# Tuning a minibinder against a cytidyltransferase-like domain

The target is a cytidyltransferase-like domain-containing protein, possibly just one domain of it.

Target sequence: MPGTVVCASGYFDPIHPGHIEYLEQSKALGDKLYVIINSDKQATMKKGKPFMKCADRLKIVRSLACVDAAIEACDDDRSVCATLRIIKPDIFTNGGDQKNEGVPEATVCNELGIKMVDALGDKINSSSWLIANNKGEEAKVKADPNE

The starting binder has 64 residues: QTERLLNREEVVEHMEDGLKYLRRELKKIKSKEERRQKKEPIRIFERQYKAALEEFRKELERAN

The two are predicted to dock like this:
Amino acid sequence: MPGTVVCASGYFDPIHPGHIEYLEQSKALGDKLYVIINSDKQATMKKGKPFMKCADRLKIVRSLACVDAAIEACDDDRSVCATLRIIKPDIFTNGGDQKNEGVPEATVCNELGIKMVDALGDKINSSSWLIANNKGEEAKVKADPNE
Amino acid sequence: QTERLLNREEVVEHMEDGLKYLRRELKKIKSKEERRQKKEPIRIFERQYKAALEEFRKELERAN
């Protein structure tokens, strides 16, 4: 029986609830969820120093029920293109706070026939939108779980 | 066969297939510079494949 492989990626440094929503929504798109976690080298390029070592981030992400595998990115740049070429998932997902335009992963996905799905996790990232639109009344009624 | 063992087996097979595919594609590259650049990611990924294979073998032993 064929299974649909979904691949998500990110730094998860540090992990937060928006990441969890993103990963759960990614898993819902298929049968297996592989998560590419950016390396410490990549985190250093992005922000000078990772908050958490990749090994620790891998351990945390691997403990999530929705995650079937977590893999450190093998790329030399800040992309996950080389890692995607090895995994060759059916679907590659992006979180709602990630830039999607002009990203090198789009080129790889088009080349390999990988379907891209973006804006996952928007409900959590859109909590600020809901709060702003309702001027705090719905936030009070929802009893925000301590932000 | 438990779902956890089946999952680990499928992951290992997927990684192995990906490595085999990329190694075949690497042999087709004529440029020495391009081939060198593409070897390193494959080697890094292979290390993770070997770790995943070891974890699968451990799960098999625990199931016995």
């Amino acid at each position: 029986m064929p299974g649909t492989v979904v691949c998500a990626s990110g730094y998860f440094d540090p992990i937060h609830p928006g990441h969890i929503e993103y990963l759960e929504q990614s898993k819902a798109l298929g049968d297996k969820l592989y998560v590419i976690i950016n390396s410490d080298k990549q985190a250093t390029m992005k922000k000078g120093k990772p908050f958490m070592k990749c090994a620790d981030r891998l351990k945390i992400v691997r403990s999530l029920a929705c995650v079937d595998a977590a893999i450190e990115a093998c790329d030399d740049d800040r992309s996950v293109c080389a890692t995607l070429r090895i995994i060759k998932p059916d679907i590659f997902t992006n979180g709602g706070d990630q830039k999607n335009e002009g990203v090198p992963e789009a080129t790889v996905c088009n080349e390999l026939g990988i379907k891209m799905v973006d804006a996952l996790g928007d409900k959590i990232n859109s909590s600020s939108w809901l709060i702003a639109n309702n001027k705090g009344e719905e936030a009070k009624v929802k009893a925000d779980p301590n932000e | 066969q438990t779902e956890r063992l089946l999952n680990r087996e499928e992951v290992v097979e997927h990684m192995e297939d990906g490595l085999k595919y990329l190694r075949r594609e690497l042999k087709k590259i004529k440029s020495k510079e391009e081939r060198r650049q593409k070897k390193e990611p494959i080697r890094i990924f292979e290390r993770q494949y070997k770790a995943a294979l070891e974890e699968f073998r451990k799960e098999l032993e625990r199931a016995n």

The site on the target spans strand residues Lys32, Tyr34, Ala69, Ile71 and Glu72, loop residues Asp68 and Cys74, and helical Ile86 and Ile87. The binder lays its first helix across Lys32, Tyr34 and Ile86, and its second along Ile71 to Cys74. All structures and binding effects here are computed estimates that experiments would have to confirm.

Each trial modifies the incumbent, the best design so far, and substitutions are carried forward only when the prediction improves.

## 1. Glu40Arg, Ile42Leu and Phe45Tyr

In the binder's second helix, Glu40 grazes target Asp76, Ile42 has no persistent contact, and Phe45 rests against target Ile71, Cys74 and Ile86. Together, the substitutions send predicted binding sharply downward.

The variant cannot be placed reliably on the target. Burying a tyrosine hydroxyl among nonpolar groups may be costly, but the three effects cannot be separated.

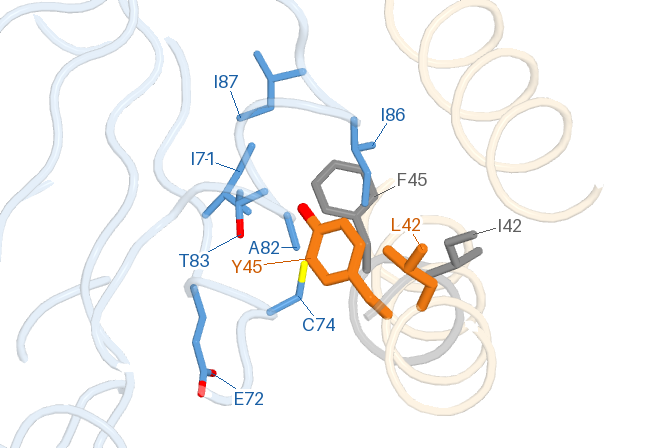
Phe45Tyr and Ile42Leu overlaid on the incumbent's pose, with old side chains gray, new ones orange, and target residues including Ile71, Cys74 and Ile86 blue. The close-ups each come from a single predicted structure, whose polar contacts are dashed; the text goes by what most predictions agree on, which may be fewer bonds.

## 2. Ala51Asn

Binder Ala51, in the second helix, makes no lasting contact with the target. For Ala51Asn, we'd expect weaker binding than the incumbent's.

No dependable bound arrangement emerges. Asparagine favors helices much less than alanine does, so the cost may lie in the binder's own fold.

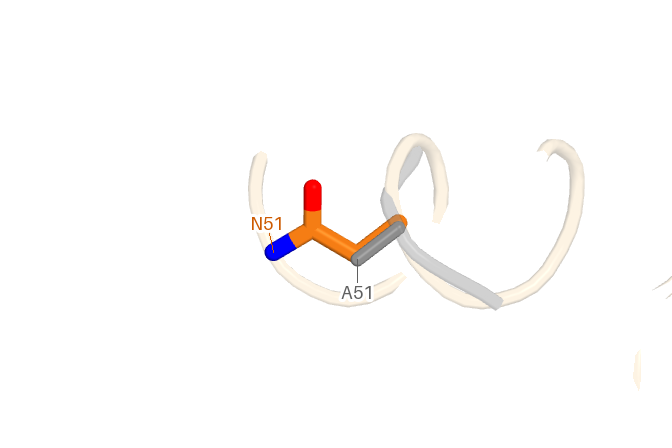
Ala51Asn overlaid on the incumbent's pose, with no target residue close enough to draw.

## 3. Arg8Leu

Arg8 sits early in the binder's first helix, without a regular partner on the target. Once Arg8Leu is introduced, the design becomes a weaker predicted binder.

Its placement is uncertain, and the contacts don't explain the loss. Leucine may simply suit this position less well than a charged side chain.

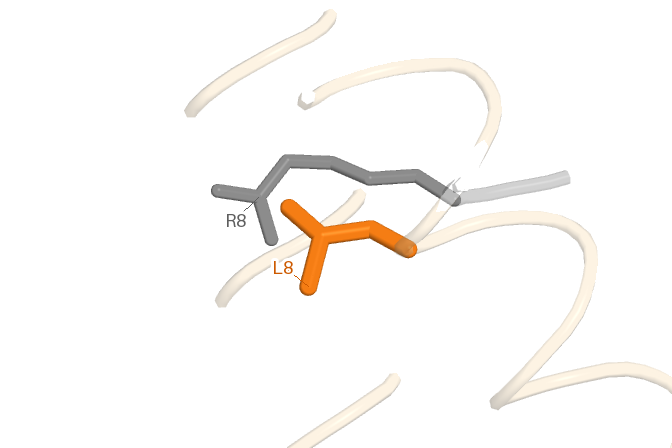
Arg8Leu, with no target residue within drawing range.

## 4. Gln37Lys

Gln37, in the binder's second helix, also lacks a steady partner on the target. The Gln37Lys variant is predicted to bind less tightly than the incumbent.

No reliable complex results. The substitution adds positive charge, but no identifiable contact accounts for the decline.

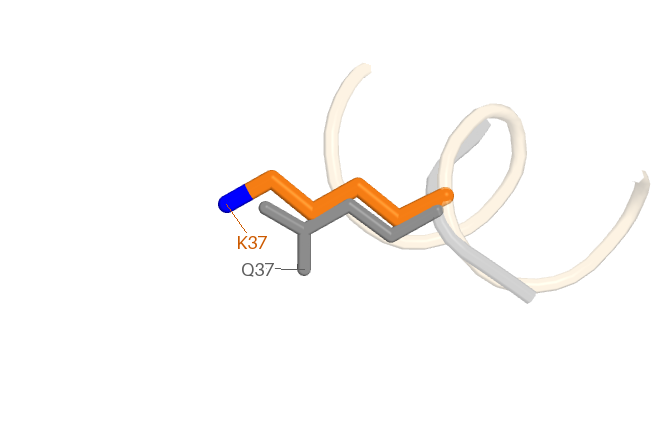
Gln37Lys superimposed on the incumbent's pose, with no target residue near enough to show.

## 5. Tyr21Gln, Phe45Val and Gln48His

Binder Tyr21 leans on target Lys88, and Phe45 covers Ile71, Cys74 and Ile86. Binder Gln48 touches target Ile71 and Glu72, hydrogen-bonding to the latter's backbone. With all three replaced, predicted binding moves downward.

The binding geometry is unresolved. Valine probably leaves part of the hydrophobic patch uncovered, although either other substitution could contribute.

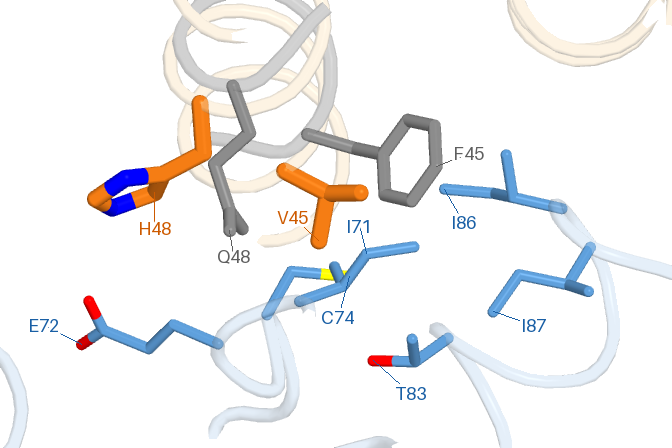
Phe45Val and Gln48His overlaid on the incumbent's pose beside target Ile71, Glu72, Cys74 and Ile86.

## 6. Glu10Leu

Glu10, in the binder's first helix, forms a salt bridge with target Lys32. For Glu10Leu, we'd expect much weaker binding than the incumbent's.

The variant finds no convincing placement. Leucine cannot pair with lysine's positive charge, which suggests that the salt bridge helps anchor this helix.

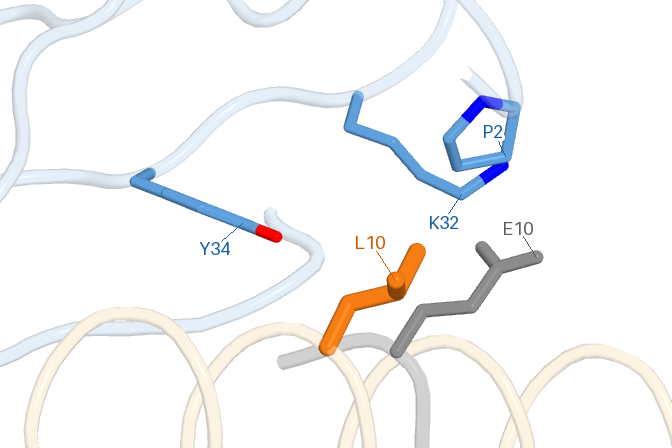
Glu10Leu beside target Pro2, Lys32 and Tyr34.

## 7. Ile44Trp

Binder Ile44 lies against Cys74 in a target loop. Once Ile44Trp is introduced, modelled binding becomes far weaker.

No trustworthy contacts can be assigned. The large indole ring plausibly cannot fit between the second helix and the loop without pushing them apart.

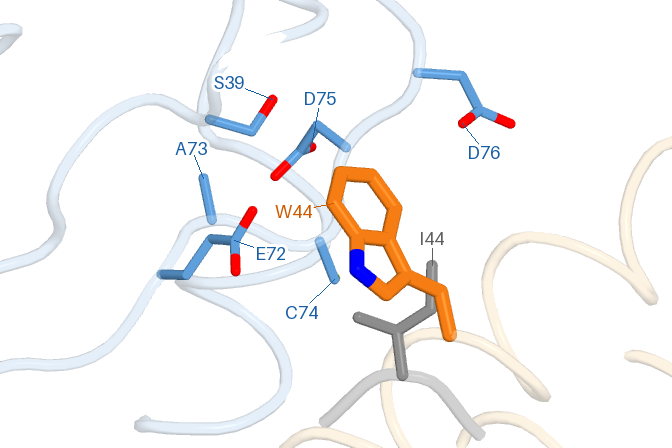
Ile44Trp beside target Ser39 and the stretch from Glu72 to Asp76.

## 8. Glu13Arg

Glu13, in the binder's first helix, has no consistent target contact. The Glu13Arg variant is predicted to bind much more tightly and becomes the incumbent.

Arg13 has no consistent partner either, so direct contacts don't explain the gain. Reversing the charge might ease repulsion among this helix's many acidic residues, or improve longer-range electrostatics.

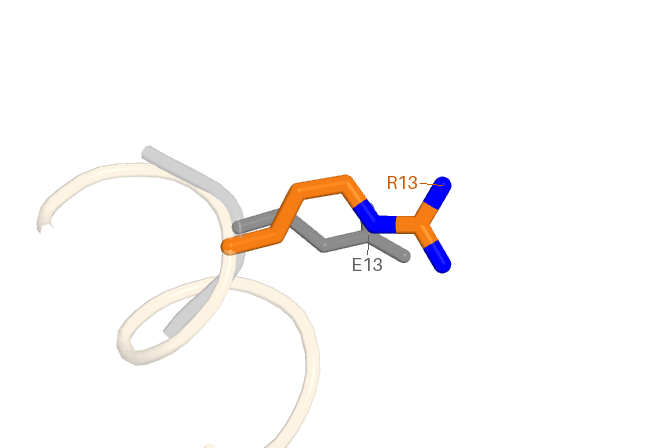
Glu13Arg, with no target residue close enough to draw.

## 9. Glu55Asp

Binder Glu55 lies late in the second helix and holds no stable contact with the target. Glu55Asp leaves predicted binding essentially unmoved, so glutamate stays.

Asp55 likewise finds no partner. Keeping the charge while shortening the side chain apparently matters little here.

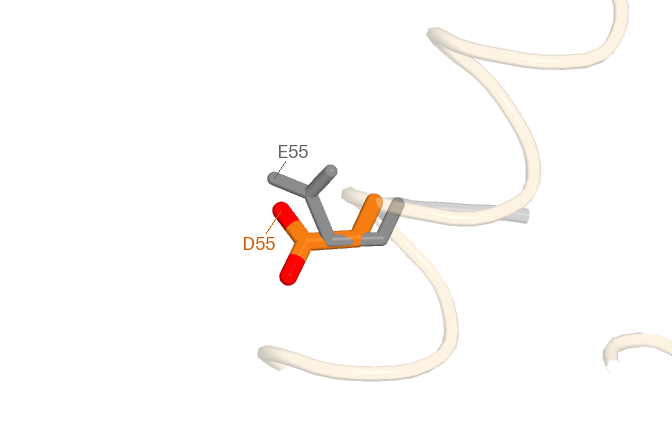
Glu55Asp, with no target residue within drawing range.

## 10. Gly18Phe

Gly18, midway along the binder's first helix, only brushes target Ile86. For Gly18Phe, we'd expect far weaker binding than the incumbent's.

The variant has no well-defined position on the target. A rigid aromatic ring likely demands more room than is available beside Ile86.

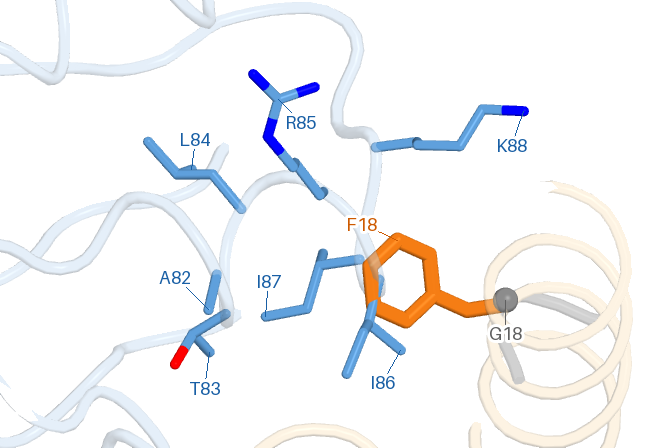
Gly18Phe overlaid on the incumbent's pose beside target Ala82 through Lys88.

## 11. Gly18Ile

The same binder glycine, in marginal contact with target Ile86, now changes to isoleucine. With Gly18Ile, the design becomes a much tighter predicted binder and takes over as incumbent.

Ile18 nestles against Ile86. Binder Asn7 and Val11 gain contact with target Lys32, and Asn7's hydrogen bond moves from the backbone of target Asp68 to its side chain. Val11 loses target Ala69, and binder His14 loses target Val5. Isoleucine probably fills a gap that phenylalanine cannot fit, and may also steady the helix relative to glycine.

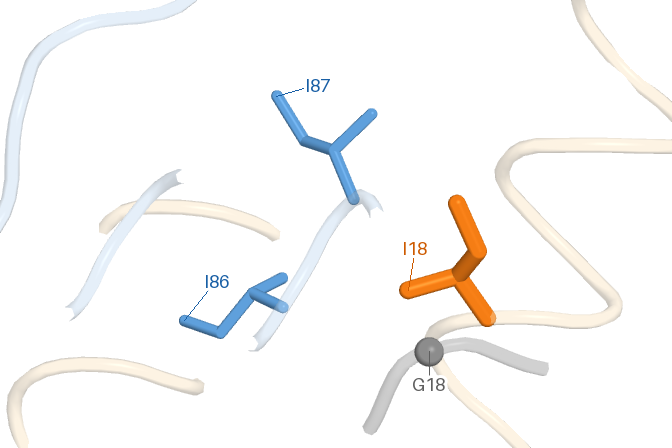
Gly18Ile beside target Ile86 and Ile87.

## 12. Met15Tyr, Ile18Met and Gln48Tyr

In this incumbent, Met15 touches target Ile71 and Ile18 touches Ile86, while Gln48 meets target Leu58 and Ile71 and hydrogen-bonds to Arg62. The triple variant is predicted to bind much less tightly.

It is modelled in a different pose. Binder Tyr15 meets target Pro14, and Met18 meets target Ile15, His16 and Pro17. Tyr48 contacts target Phe51, Met52 and Asp56, hydrogen-bonding to Asp56 and the Lys53 backbone. The reshaped face presumably fits the original site poorly, though no single substitution can be blamed.

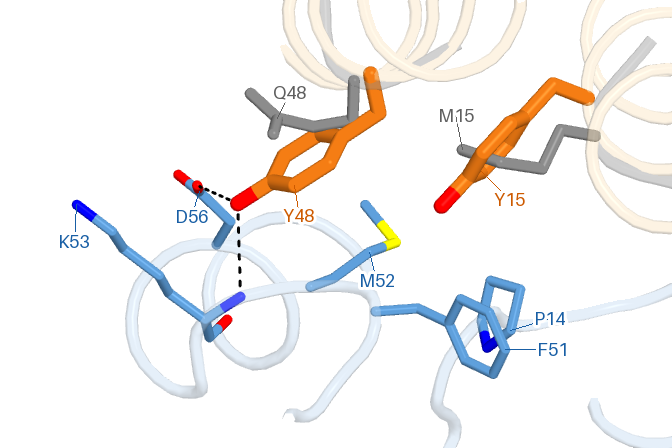
Gln48Tyr and Met15Tyr, with the old binder overlaid on the new pose, beside target Pro14, Phe51, Met52, Lys53 and Asp56.

## 13. Glu10Met, His14Arg and Ile44Val

Binder Glu10 pairs with target Lys32, His14 touches Pro2 and hydrogen-bonds to Tyr34, and Ile44 rests on Glu72 and Cys74. Replacing all three drives predicted binding steeply downward.

No credible pose remains. Losing the salt bridge would echo Glu10Leu, but removing the histidine ring or trimming Ile44 may also hurt.

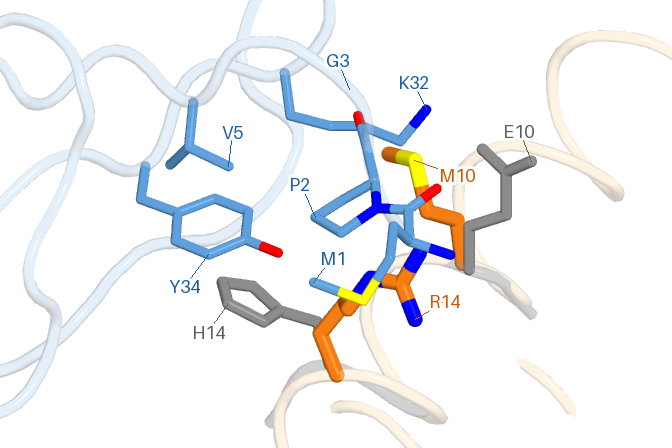
His14Arg and Glu10Met overlaid on the incumbent's pose near target Pro2, Val5, Lys32 and Tyr34.

## 14. Val11Asp

Val11, in the binder's first helix, sits against target Lys32 and Tyr34. For Val11Asp, we'd expect much weaker binding than the incumbent's.

The variant cannot be positioned with confidence. Stripping water from a carboxylate beside the tyrosine ring probably costs more than the nearby lysine can repay.

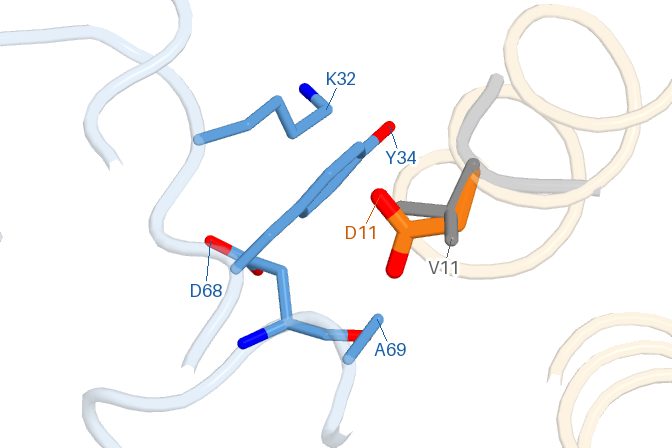
Val11Asp overlaid on the incumbent's pose among target Lys32, Tyr34, Asp68 and Ala69.

## 15. Glu40Arg, Pro41Val and Gln48Asn

Binder Glu40 now has no steady partner, Pro41 touches target Cys74, and Gln48 reaches target Leu58, Ile71 and Arg62. Once these substitutions are introduced, the design becomes a tighter predicted binder, and all three are kept.

Arg40 forms a salt bridge with target Asp76 and hydrogen-bonds to the Cys74 backbone, while Val41 retains the Cys74 contact. Asn48 lies against target Ile71 and Glu72 and hydrogen-bonds to the Glu72 backbone.

In the first helix, Asn7 and Arg8 gain hydrogen bonds to the backbones of target Asp31 and Asp68, respectively, and Val11 trades Lys32 for Asp68. Asn7 loses its hydrogen bond to Lys32, and His14 leaves Pro2. New polar contacts or a more regular helix without proline could underlie the gain, but this trial isolates neither.

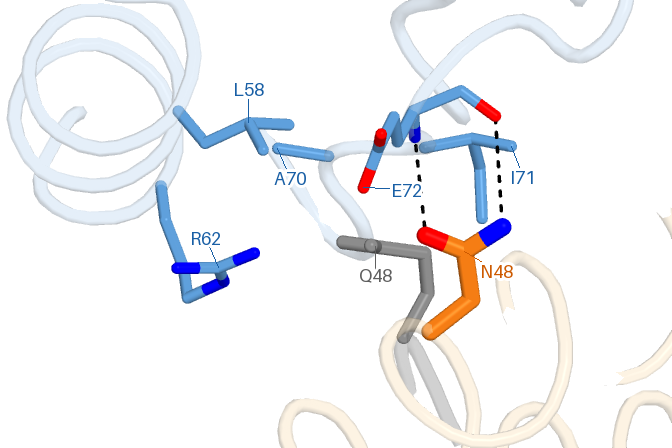
Gln48Asn beside target Leu58, Arg62, Ile71 and Glu72.

## 16. Arg40Asn

Binder Arg40 engages target Asp76 and the Cys74 backbone. The Arg40Asn variant is predicted to bind about as tightly as the incumbent, which keeps its arginine.

Asn40 makes neither interaction, so they appear to add little, perhaps because water competes for them. This hints that the previous gain comes from position 41, position 48 or the removal of Glu40's negative charge.

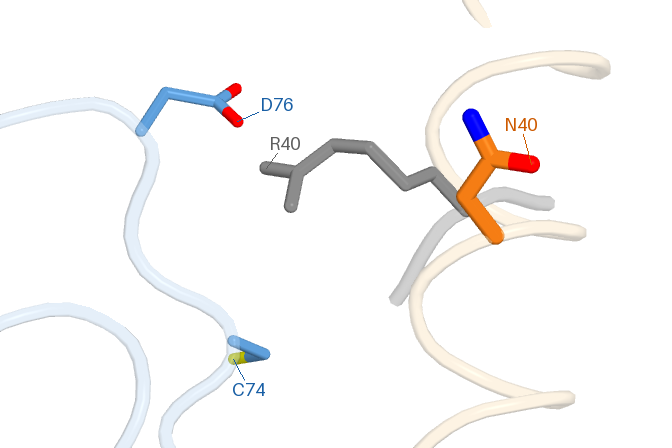
Arg40Asn beside target Cys74 and Asp76.

## 17. Phe45Trp

Binder Phe45 covers target Ile71, Cys74 and Ile86. Phe45Trp produces no clear shift in predicted binding, so phenylalanine stays.

Trp45 keeps Ile71 and Ile86 and exchanges Cys74 for Thr83 and Ile87, while binder Met15 picks up target Tyr34. The patch seems broad enough for either ring, with no net reward for extra size.

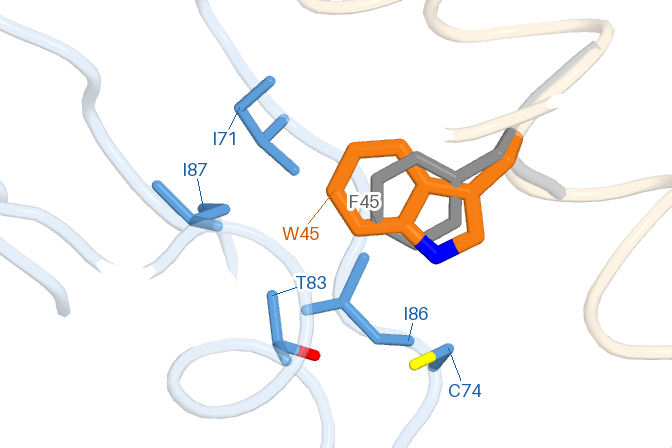
Phe45Trp among target Ile71, Cys74, Thr83, Ile86 and Ile87.

## 18. Val11Trp

Binder Val11 now contacts target Tyr34, Asp68 and Ala69. For Val11Trp, we'd expect far weaker binding than the incumbent's.

Trp11 reaches Tyr34, Ala69 and Ile71, but binder His14 loses both its packing and its hydrogen bond with Tyr34. Binder Asn7 also loses its bond to the target's Asp31 backbone. The indole likely makes room for itself at its neighbors' expense.

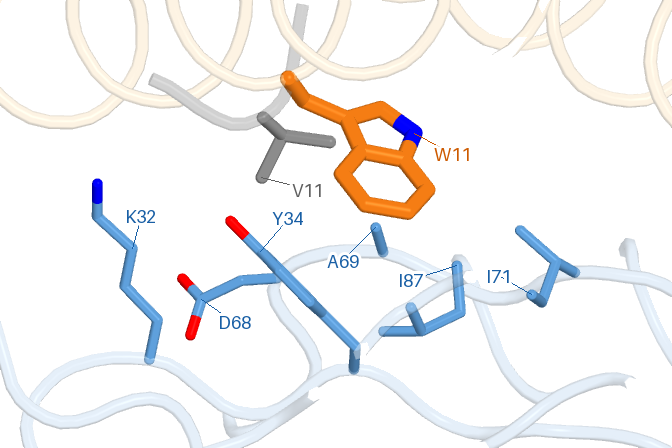
Val11Trp among target Tyr34, Asp68, Ala69 and Ile71.

## The resulting design

The best design comes from trial 15 and carries Glu13Arg, Gly18Ile, Glu40Arg, Pro41Val and Gln48Asn. Its interface is confidently modelled, and it is predicted to bind far more strongly than the starting binder.

Final sequence: QTERLLNREEVVRHMEDILKYLRRELKKIKSKEERRQKKRVIRIFERNYKAALEEFRKELERAN

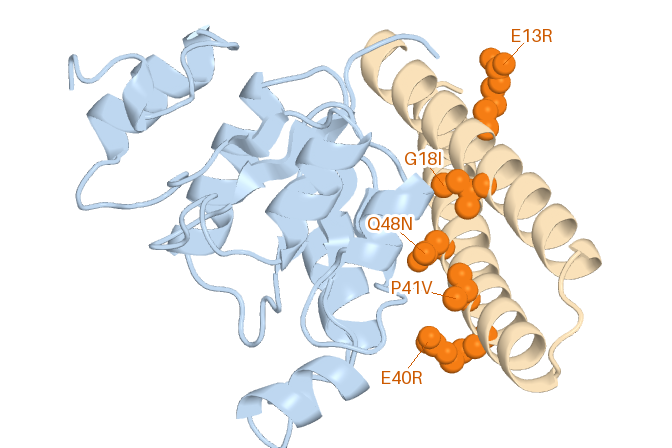
The whole final complex, with the target pale blue, the binder pale orange and side chains that differ from the start as orange spheres.

## What this target wants from a binder

The predictions favor hydrophobic side chains sized to their surroundings. On the binder's first helix, that means compact valine at position 11 against target Tyr34, and isoleucine at 18 against Ile86 and Ile87. On the second, it means isoleucine at 44 beside target Cys74, and phenylalanine or tryptophan at 45 over Ile71 and Ile86.

Around that center, they favor binder Glu10 paired with target Lys32, and arginine over glutamate at 13 despite its lack of direct contact. The best design also sets His14 against target Tyr34, Val41 against Cys74 and Asn48 on the Glu72 backbone, though none is tested alone. The salt bridge from Arg40 looks dispensable.

The predictions argue most strongly against bulky aromatics at binder positions 11, 18 and 44, a negative charge at 11, and a nonpolar replacement for Glu10. Positions with no steady contact deserve care too, since Arg8Leu, Gln37Lys and Ala51Asn each weaken computed binding.